# Varying a minibinder against a metal-binding protein

The target was a metal-binding protein, or possibly one domain of it.

Target sequence: MKKEELVHLHLLLAQLKKYCEENELSCNFAKYNELGISPFQVHRSKEEHKQAVFVLGTELASLMVRSNNHLVSTR

Starting binder sequence: SPEEEAFDALIIVILMNVVKEFEKIISLVEAEIKLSKMSSKRRKKLKKGVKKLKKILKKDKKKLKKLAKPYPPSAIADGKKEIAKVANQ

Structure prediction before any mutation:
């Protein structure tokens, strides 16, 4: 994949992360946040964006598989 | 390289799985909107969020179909097996 394609996928995942945060879904983004890599850091390498996509993607996928009874707020 | 190509296919499969999980979330939220008693304010918030999420997922699906084209179905299938291994660790 080209760098611009990875940056675009990174941005799309960040939008999904934002949805989780805004809707108080039971998500854990500790590994992604620890990287300190965002889709807006255009100076980051292709490999850094690829790492960020892998980590954020796996955290989004893993938490959704486990968190079925907390998907929507009880309020 | 073959290793880079395999890892890129794995990334595509991860994203396809993420899309599938968020489609389940949409179905659950839409069911709650129809079946549950809730305030007008919360109903409006949930409807707005679902509409936004559907738009994001539509863009994701289009991009993933395009990016998946160069990869043979066997590479995609192998990526799904690797995701299953990682998810169990």
């Amino acid at each position: 994949m080209k760098k611009e394609e990875l940056v675009h996928l990174h941005l799309l995942l960040a939008q999904l992360k934002k949805y989780c945060e805004e809707n108080e879904l039971s998500c854990n983004f500790a590994k992604y946040n620890e990287l300190g890599i965002s889709p807006f850091q255009v100076h980051r390498s292709k490999e850094e964006h690829k790492q960020a996509v892998f980590v954020l993607g796996t955290e989004l996928a893993s938490l959704m598989v486990r968190s079925n009874n907390h998907l929507v707020s009880t309020r | 390289s073959p290793e880079e190509e395999a890892f890129d296919a794995l990334i595509i499969v991860i994203l396809m799985n993420v899309v599938k999980e968020f489609e389940k979330i949409i179905s659950l939220v839409e069911a709650e909107i129809k079946l549950s008693k809730m305030s007008s304010k919360r109903r409006k918030k949930l409807k707005k969020g679902v509409k936004k999420l559907k738009k994001i997922l539509k863009k994701d699906k289009k991009k993933l179909k395009k990016l998946a084209k160069p990869y043979p179905p066997s590479a995609i299938a192998d990526g799904k097996k690797e995701i299953a291994k990682v998810a169990n660790q």

All structures and changes in binding described here were computed, and none was measured.

## Step 1: R42K

With R42K in place, the binder was predicted to engage the target about as well as the starting design did. Arg42, in the binder's second helix, had only grazed target Ser73, and lysine found no lasting partner, so little seemed to be at stake. The starting design remained the current lead.

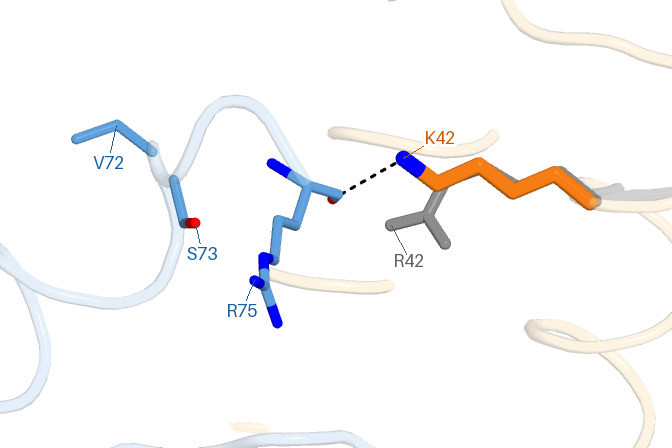
R42K near target Val72, Ser73 and Arg75, with the old side chain gray, the new one orange and target residues blue. Here and below, any dashes link polar atoms that lie close in one sampled model; the text counts only contacts that most of the models share.

## Step 2: I11F

When I11F went into the binder's first helix, predicted affinity fell sharply. Isoleucine had rested against target Met1 and Lys50, whereas phenylalanine met Met1, Leu6 and Val53. Binder Glu4 lost its salt bridge to target Lys50, and binder Phe7 came away from target Phe54. The larger ring may have displaced its neighbors, and it was not kept.

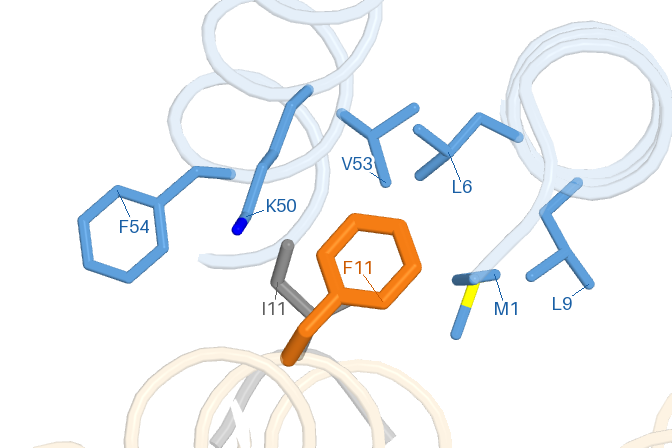
I11F among target Met1, Leu6, Lys50, Val53 and Phe54.

## Step 3: P70Q

The binder with P70Q was a stronger predicted hit than the current lead and replaced it. Pro70, at the end of helix 2, had made no stable contact, and glutamine only brushed target Glu5. Elsewhere, binder Ile12 replaced Ile11 against target Met1, binder Tyr71 hydrogen-bonded to that methionine's backbone, and binder Phe22 reached target Met64. Proline cannot donate a helical hydrogen bond, so removing it may have let the helix end and adjoining loop settle better.

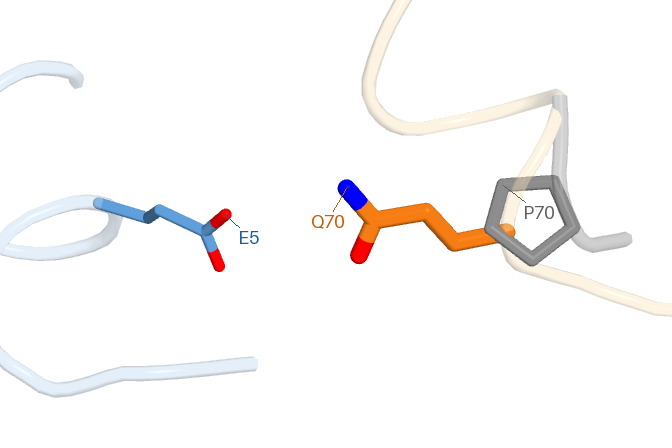
P70Q beside target Glu5.

## Step 4: I14Y

Introducing I14Y greatly lowered modelled binding. In helix 1, Ile14 had covered target Phe54, Gly57 and Thr58. Tyrosine hydrogen-bonded to the latter two but left Phe54, and other losses included the salt bridge from binder Asp8 to target Lys50. The ring was perhaps too large for the close approach that a target glycine allows. The current lead stood.

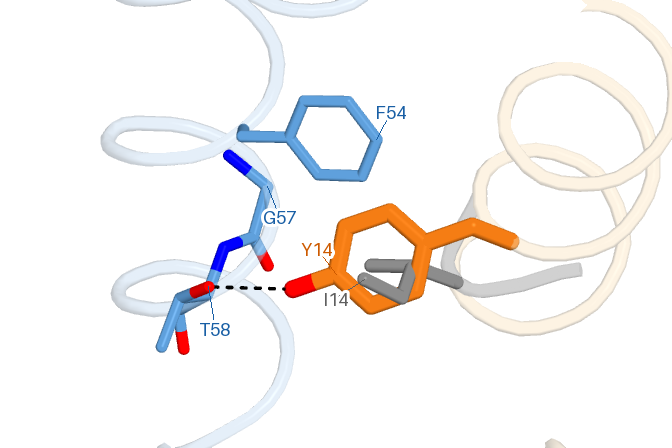
I14Y against target Phe54, Gly57 and Thr58.

## Step 5: F22Y and E32L

After F22Y and E32L, both in helix 1, computed affinity was far lower, and the pair was dropped. Phe22 had nestled among target Leu16, Cys20, Leu60 and Met64. Tyrosine gave up Cys20 and Leu60, met target Tyr19 and hydrogen-bonded to the Leu16 backbone. Binder position 32 lost only a faint touch on target Val72. A hydroxyl may have suited the nonpolar pocket poorly, although this step did not separate the mutations.

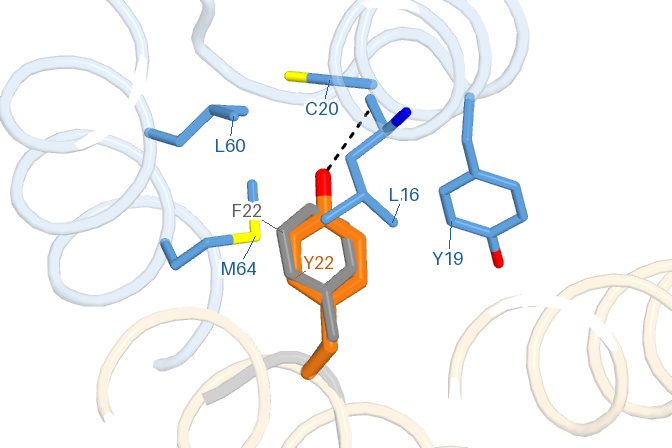
F22Y among target Leu16, Tyr19, Cys20, Leu60 and Met64.

## Step 6: V18H and V29W

The model suggested that V18H and V29W left affinity far lower than before, so neither was kept. Along helix 1, Val18 had fitted against target Gly57, Leu60 and Ala61, while Val29 had skimmed target Tyr19 and Val72. The variant could not be placed reliably on the target, leaving no new contacts to interpret. Crowding by either larger side chain was one possible cause.

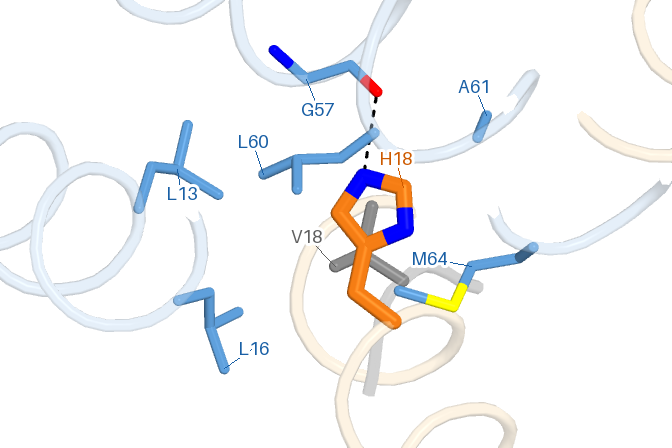
V18H with target Leu13, Leu16, Gly57, Leu60, Ala61 and Met64.

## Step 7: I11L and L67P

With I11L and L67P in place, predicted engagement was worse than for the current lead, which stayed. Leu11 kept isoleucine's contacts with target Lys50 and Phe54 and added Val53. In helix 2, proline lost the hold that Leu67 had on target Met1, Glu5 and Leu9. That loss and proline's tendency to distort helices made L67P the likelier cause, though it was not tested alone.

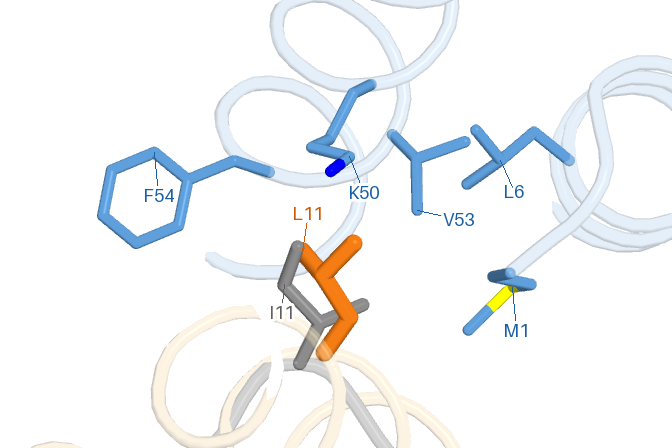
I11L among target Met1, Leu6, Lys50, Val53 and Phe54.

## Step 8: L28N and L67Y

When L28N and L67Y were put in, predicted affinity held. Asn28, in helix 1, gave up a marginal contact with target Leu71. Tyr67 still lay against target Glu5 and Leu9, while target Met1 passed to binder Ile11. Position 67 apparently had room for a ring, but the pair was not carried forward.

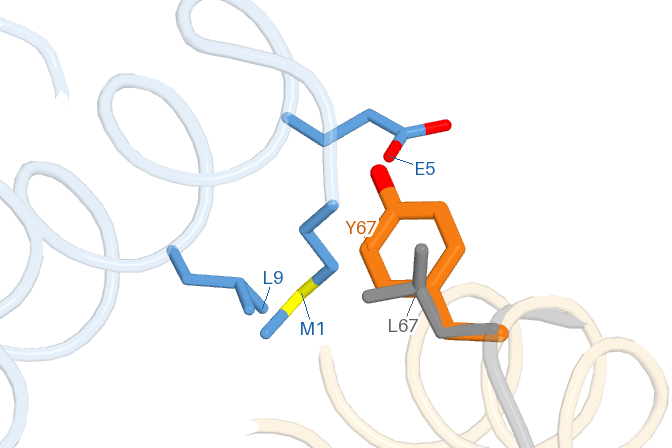
L67Y beside target Met1, Glu5 and Leu9.

## Step 9: E4N

The binder with E4N was a comparable predicted hit to the current lead, which was retained. Glu4, near the start of helix 1, had formed salt bridges with target Lys46 and Lys50, and asparagine engaged neither. Those bridges probably contributed little overall, as often happens where water competes for exposed charges.

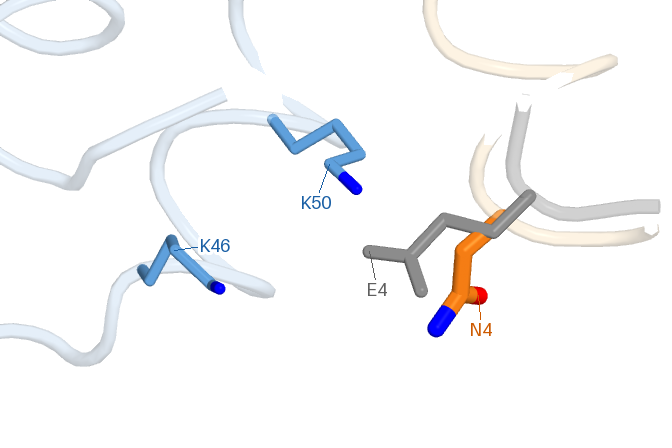
E4N near target Lys46 and Lys50.

## Step 10: I14Q and L15G

Introducing I14Q and L15G into helix 1 left modelled binding intact, without changing the current lead. Gln14 left target Phe54, stayed against Gly57 and hydrogen-bonded to Thr58. Gly15 lost leucine's packing with target Leu9, Leu13 and Val53. The new hydrogen bond, or gains such as a salt bridge from binder Lys52 to target Glu22, may have compensated, or the leucine may have mattered less than it appeared to.

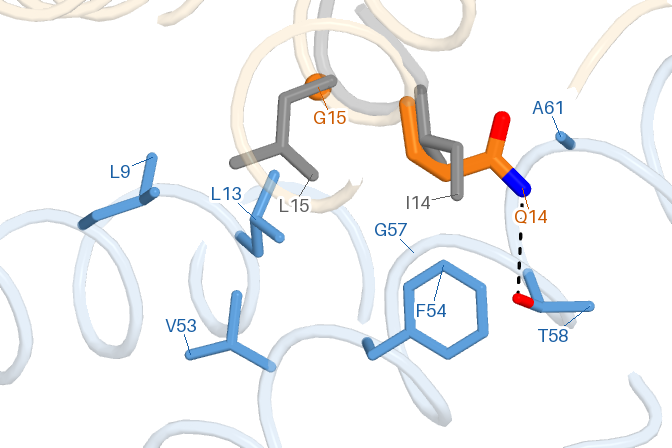
I14Q and L15G facing target Leu9, Leu13, Val53, Phe54, Gly57 and Thr58.

## Step 11: R42K

After R42K, this time in the binder carrying P70Q, computed affinity was about the same. Arginine had no persistent partner here, and lysine only just reached target Ser73. Exchanging positive side chains at the rim again seemed unimportant, and arginine stayed.

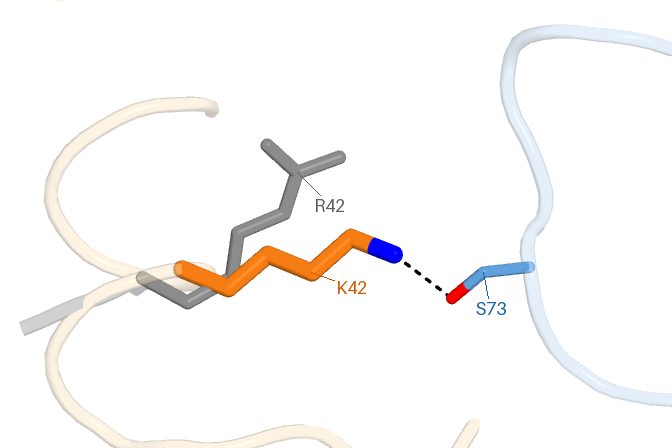
R42K near target Ser73.

## Step 12: S27K and E32A

The model suggested that S27K and E32A, both in helix 1, left affinity where it was. Position 27 did not engage the target as serine or lysine, and alanine removed only Glu32's glancing contact with target Val72. Both sites appeared peripheral, and neither mutation was adopted.

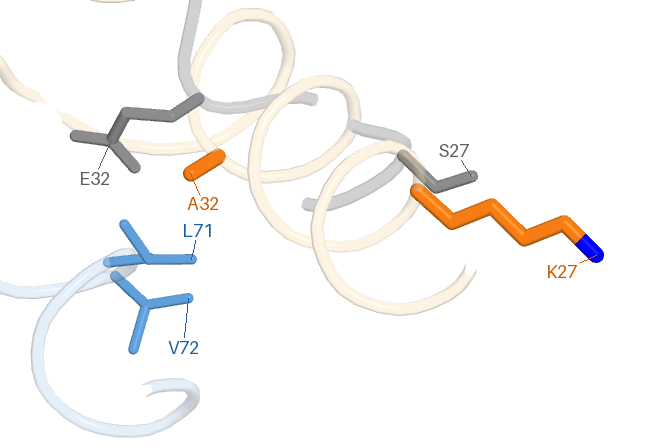
S27K and E32A with target Leu71 and Val72.

## Step 13: I14Q and V86R

With I14Q and V86R in place, the target was predicted to be engaged better, and this variant became the current lead. Gln14 kept isoleucine's packing with target Phe54 and Thr58, traded Gly57 for Ala61 and hydrogen-bonded to Thr58. In helix 3, Arg86 lightly touched target Phe54, where valine had made no regular contact. Glutamine's slim stem and polar tip plausibly suited this mixed surface, but neither mutation could be credited alone.

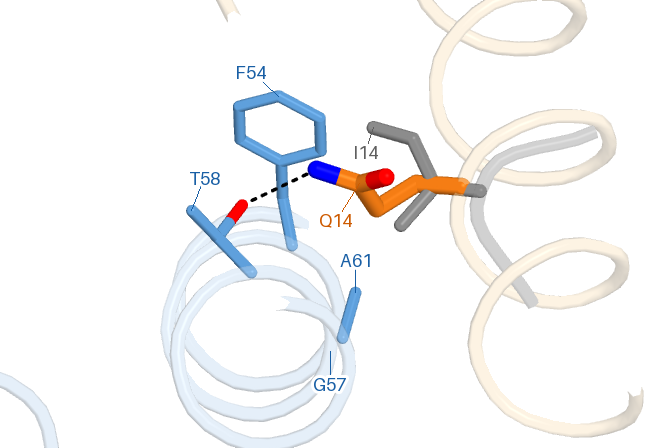
I14Q against target Phe54, Gly57, Thr58 and Ala61.

## Step 14: R42K and L64N

When R42K and L64N went into helix 2, predicted affinity held, and the current lead stayed. Lys42 leaned on target Arg75, whereas arginine had grazed Val72. Asn64 lost leucine's slight contact with target Leu9. Neither original side chain seemed to have been an anchor.

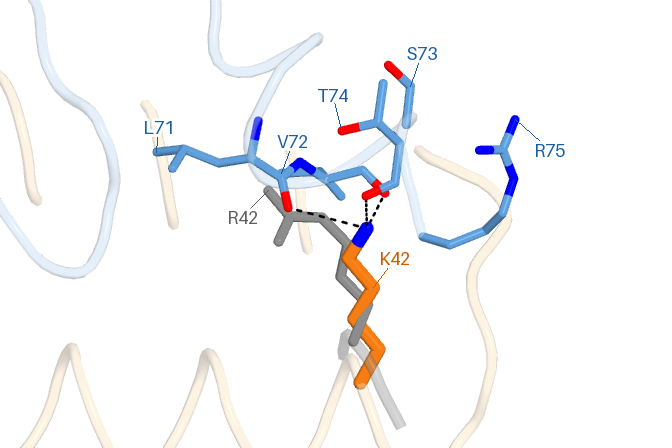
R42K near target Leu71, Val72, Ser73, Thr74 and Arg75.

## Step 15: I25H

The binder with I25H was a stronger predicted hit and became the current lead. In helix 1, isoleucine had contacted target Leu63 and Leu71. Histidine instead lay against target Tyr19 and Met64 and hydrogen-bonded to the tyrosine. Binder Glu21 also gained contact with target Val65 and a backbone hydrogen bond with Asn68. A ring able both to pack and to hydrogen-bond probably matched the tyrosine better than a purely nonpolar side chain could.

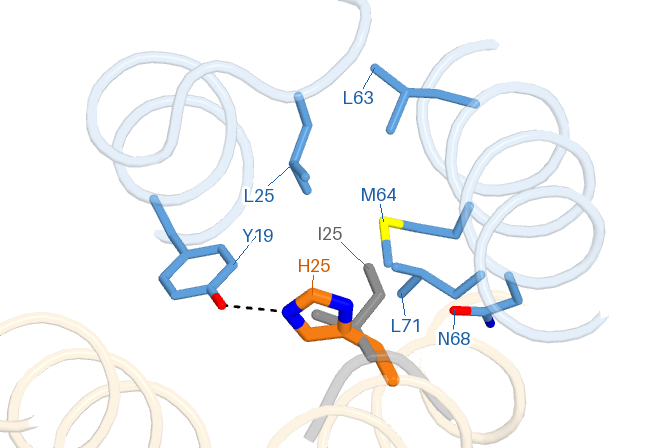
I25H among target Tyr19, Leu63, Met64, Asn68 and Leu71.

## Step 16: L28W and Y71Q

Introducing L28W and Y71Q left predicted binding intact, and the pair was not adopted. Leu28 had met target Asn68, Leu71 and Val72, while tryptophan spanned Leu71 and Arg75. In the binder's loop, Gln71 lost tyrosine's hydrogen bond to the backbone of target Met1. Either both effects were small or they offset each other.

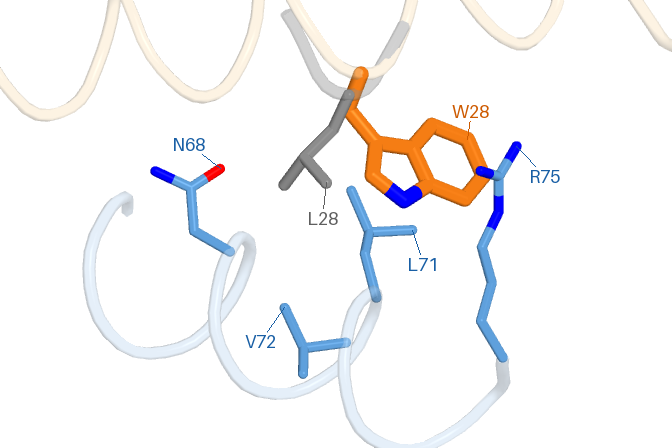
L28W beside target Asn68, Leu71, Val72 and Arg75.

## Step 17: E32L

After E32L alone, computed affinity was about the same, so glutamate stayed. In the current lead, Glu32 had formed a salt bridge with target Arg75, whereas leucine merely brushed target Leu71. That bridge appeared dispensable. The result also pointed to F22Y as the main liability in step 5, although the surrounding sequence had since changed.

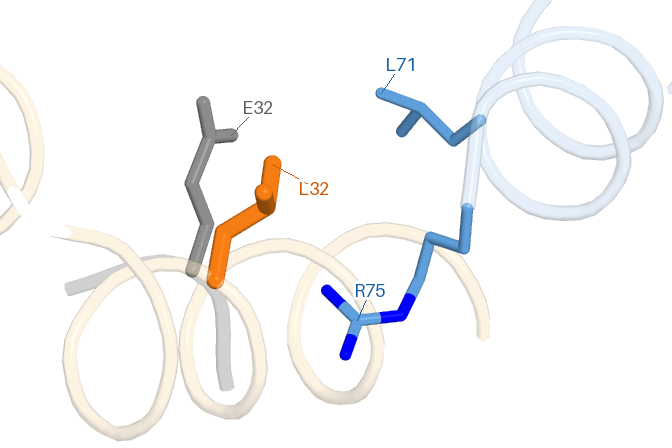
E32L near target Leu71 and Arg75.

## Step 18: F22L and L28P

The model suggested that F22L and L28P left affinity far lower, and both were discarded. Leu22 kept target Leu16 and Met64 but lost phenylalanine's reach to Tyr19, Cys20 and Leu60. Pro28 lost contact with target Asn68, Leu71 and Val72, and binder Gln14 no longer nestled against target Phe54 and Thr58. An underfilled pocket, a bent first helix or both could have been responsible.

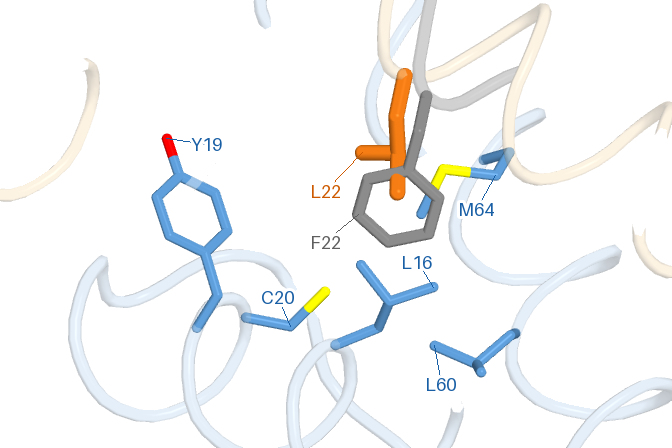
F22L among target Leu16, Tyr19, Cys20, Leu60 and Met64.

## Step 19: I56V and K63E

With I56V and K63E in helix 2, predicted engagement matched that of the current lead, which was retained. Valine preserved isoleucine's contacts with target Gln15 and Leu16. Glu63 lost lysine's hydrogen bond and packing with target His8, met Leu9 and sat near the like-charged target Glu5. The contacts did not explain why this carried no evident cost.

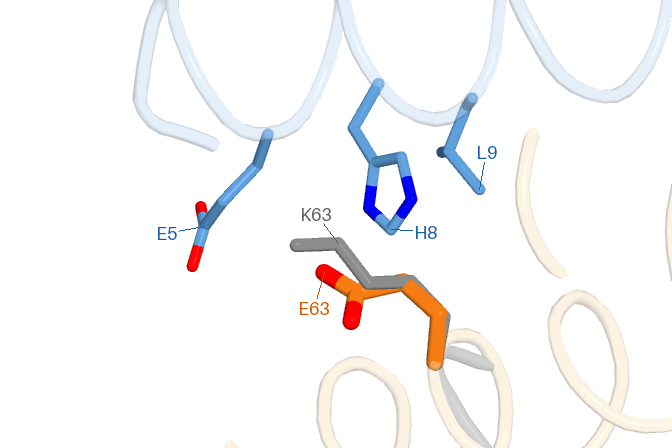
K63E beside target Glu5, His8 and Leu9.

## The best design

The design from step 15 ranked best overall. It carried I14Q, I25H, P70Q and V86R, and its predicted binding was far better than that of the start, with a confidently modelled interface.

Final binder sequence: SPEEEAFDALIIVQLMNVVKEFEKHISLVEAEIKLSKMSSKRRKKLKKGVKKLKKILKKDKKKLKKLAKQYPPSAIADGKKEIAKRANQ

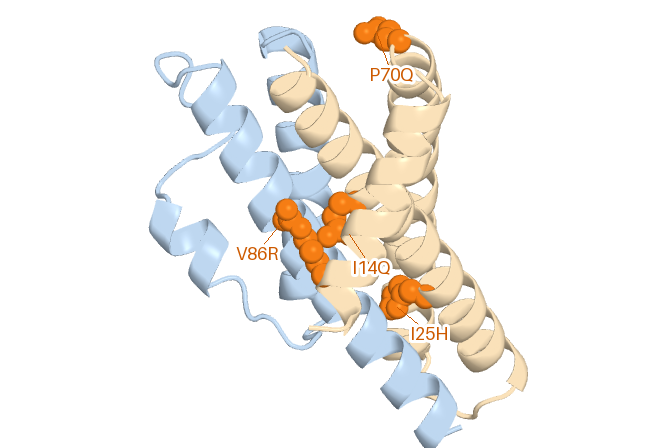
The final complex, with the target pale blue, the binder pale orange and side chains that differ from the start as orange spheres.

## What the predictions favored

The predictions favored a first helix with a closely fitted nonpolar face. Binder Phe7 and Ile11 lay against target Lys50 and Phe54, the small Val18 faced target Gly57, Leu60 and Ala61, and Phe22 filled the pocket around target Leu16 and Met64. From helix 2, Ile56 and Leu67 added nonpolar support, with valine and tyrosine respectively tolerated in paired mutations.

Polar side chains were favored where they could both pack and hydrogen-bond. The clearest case was binder His25 against target Tyr19. Binder Gln14 against target Thr58 was less certain, since its gain came together with Arg86. Glutamine was also preferred to proline at binder position 70, whereas the outlying salt bridges of binder Glu4 and Glu32 were each expendable.

The clearest things to avoid were phenylalanine at binder position 11 and tyrosine at 14. On the weaker evidence of paired mutations, the predictions also argued against tyrosine or leucine at 22, enlarging 18 and 29 together, and proline within the contacting helices at 28 or 67.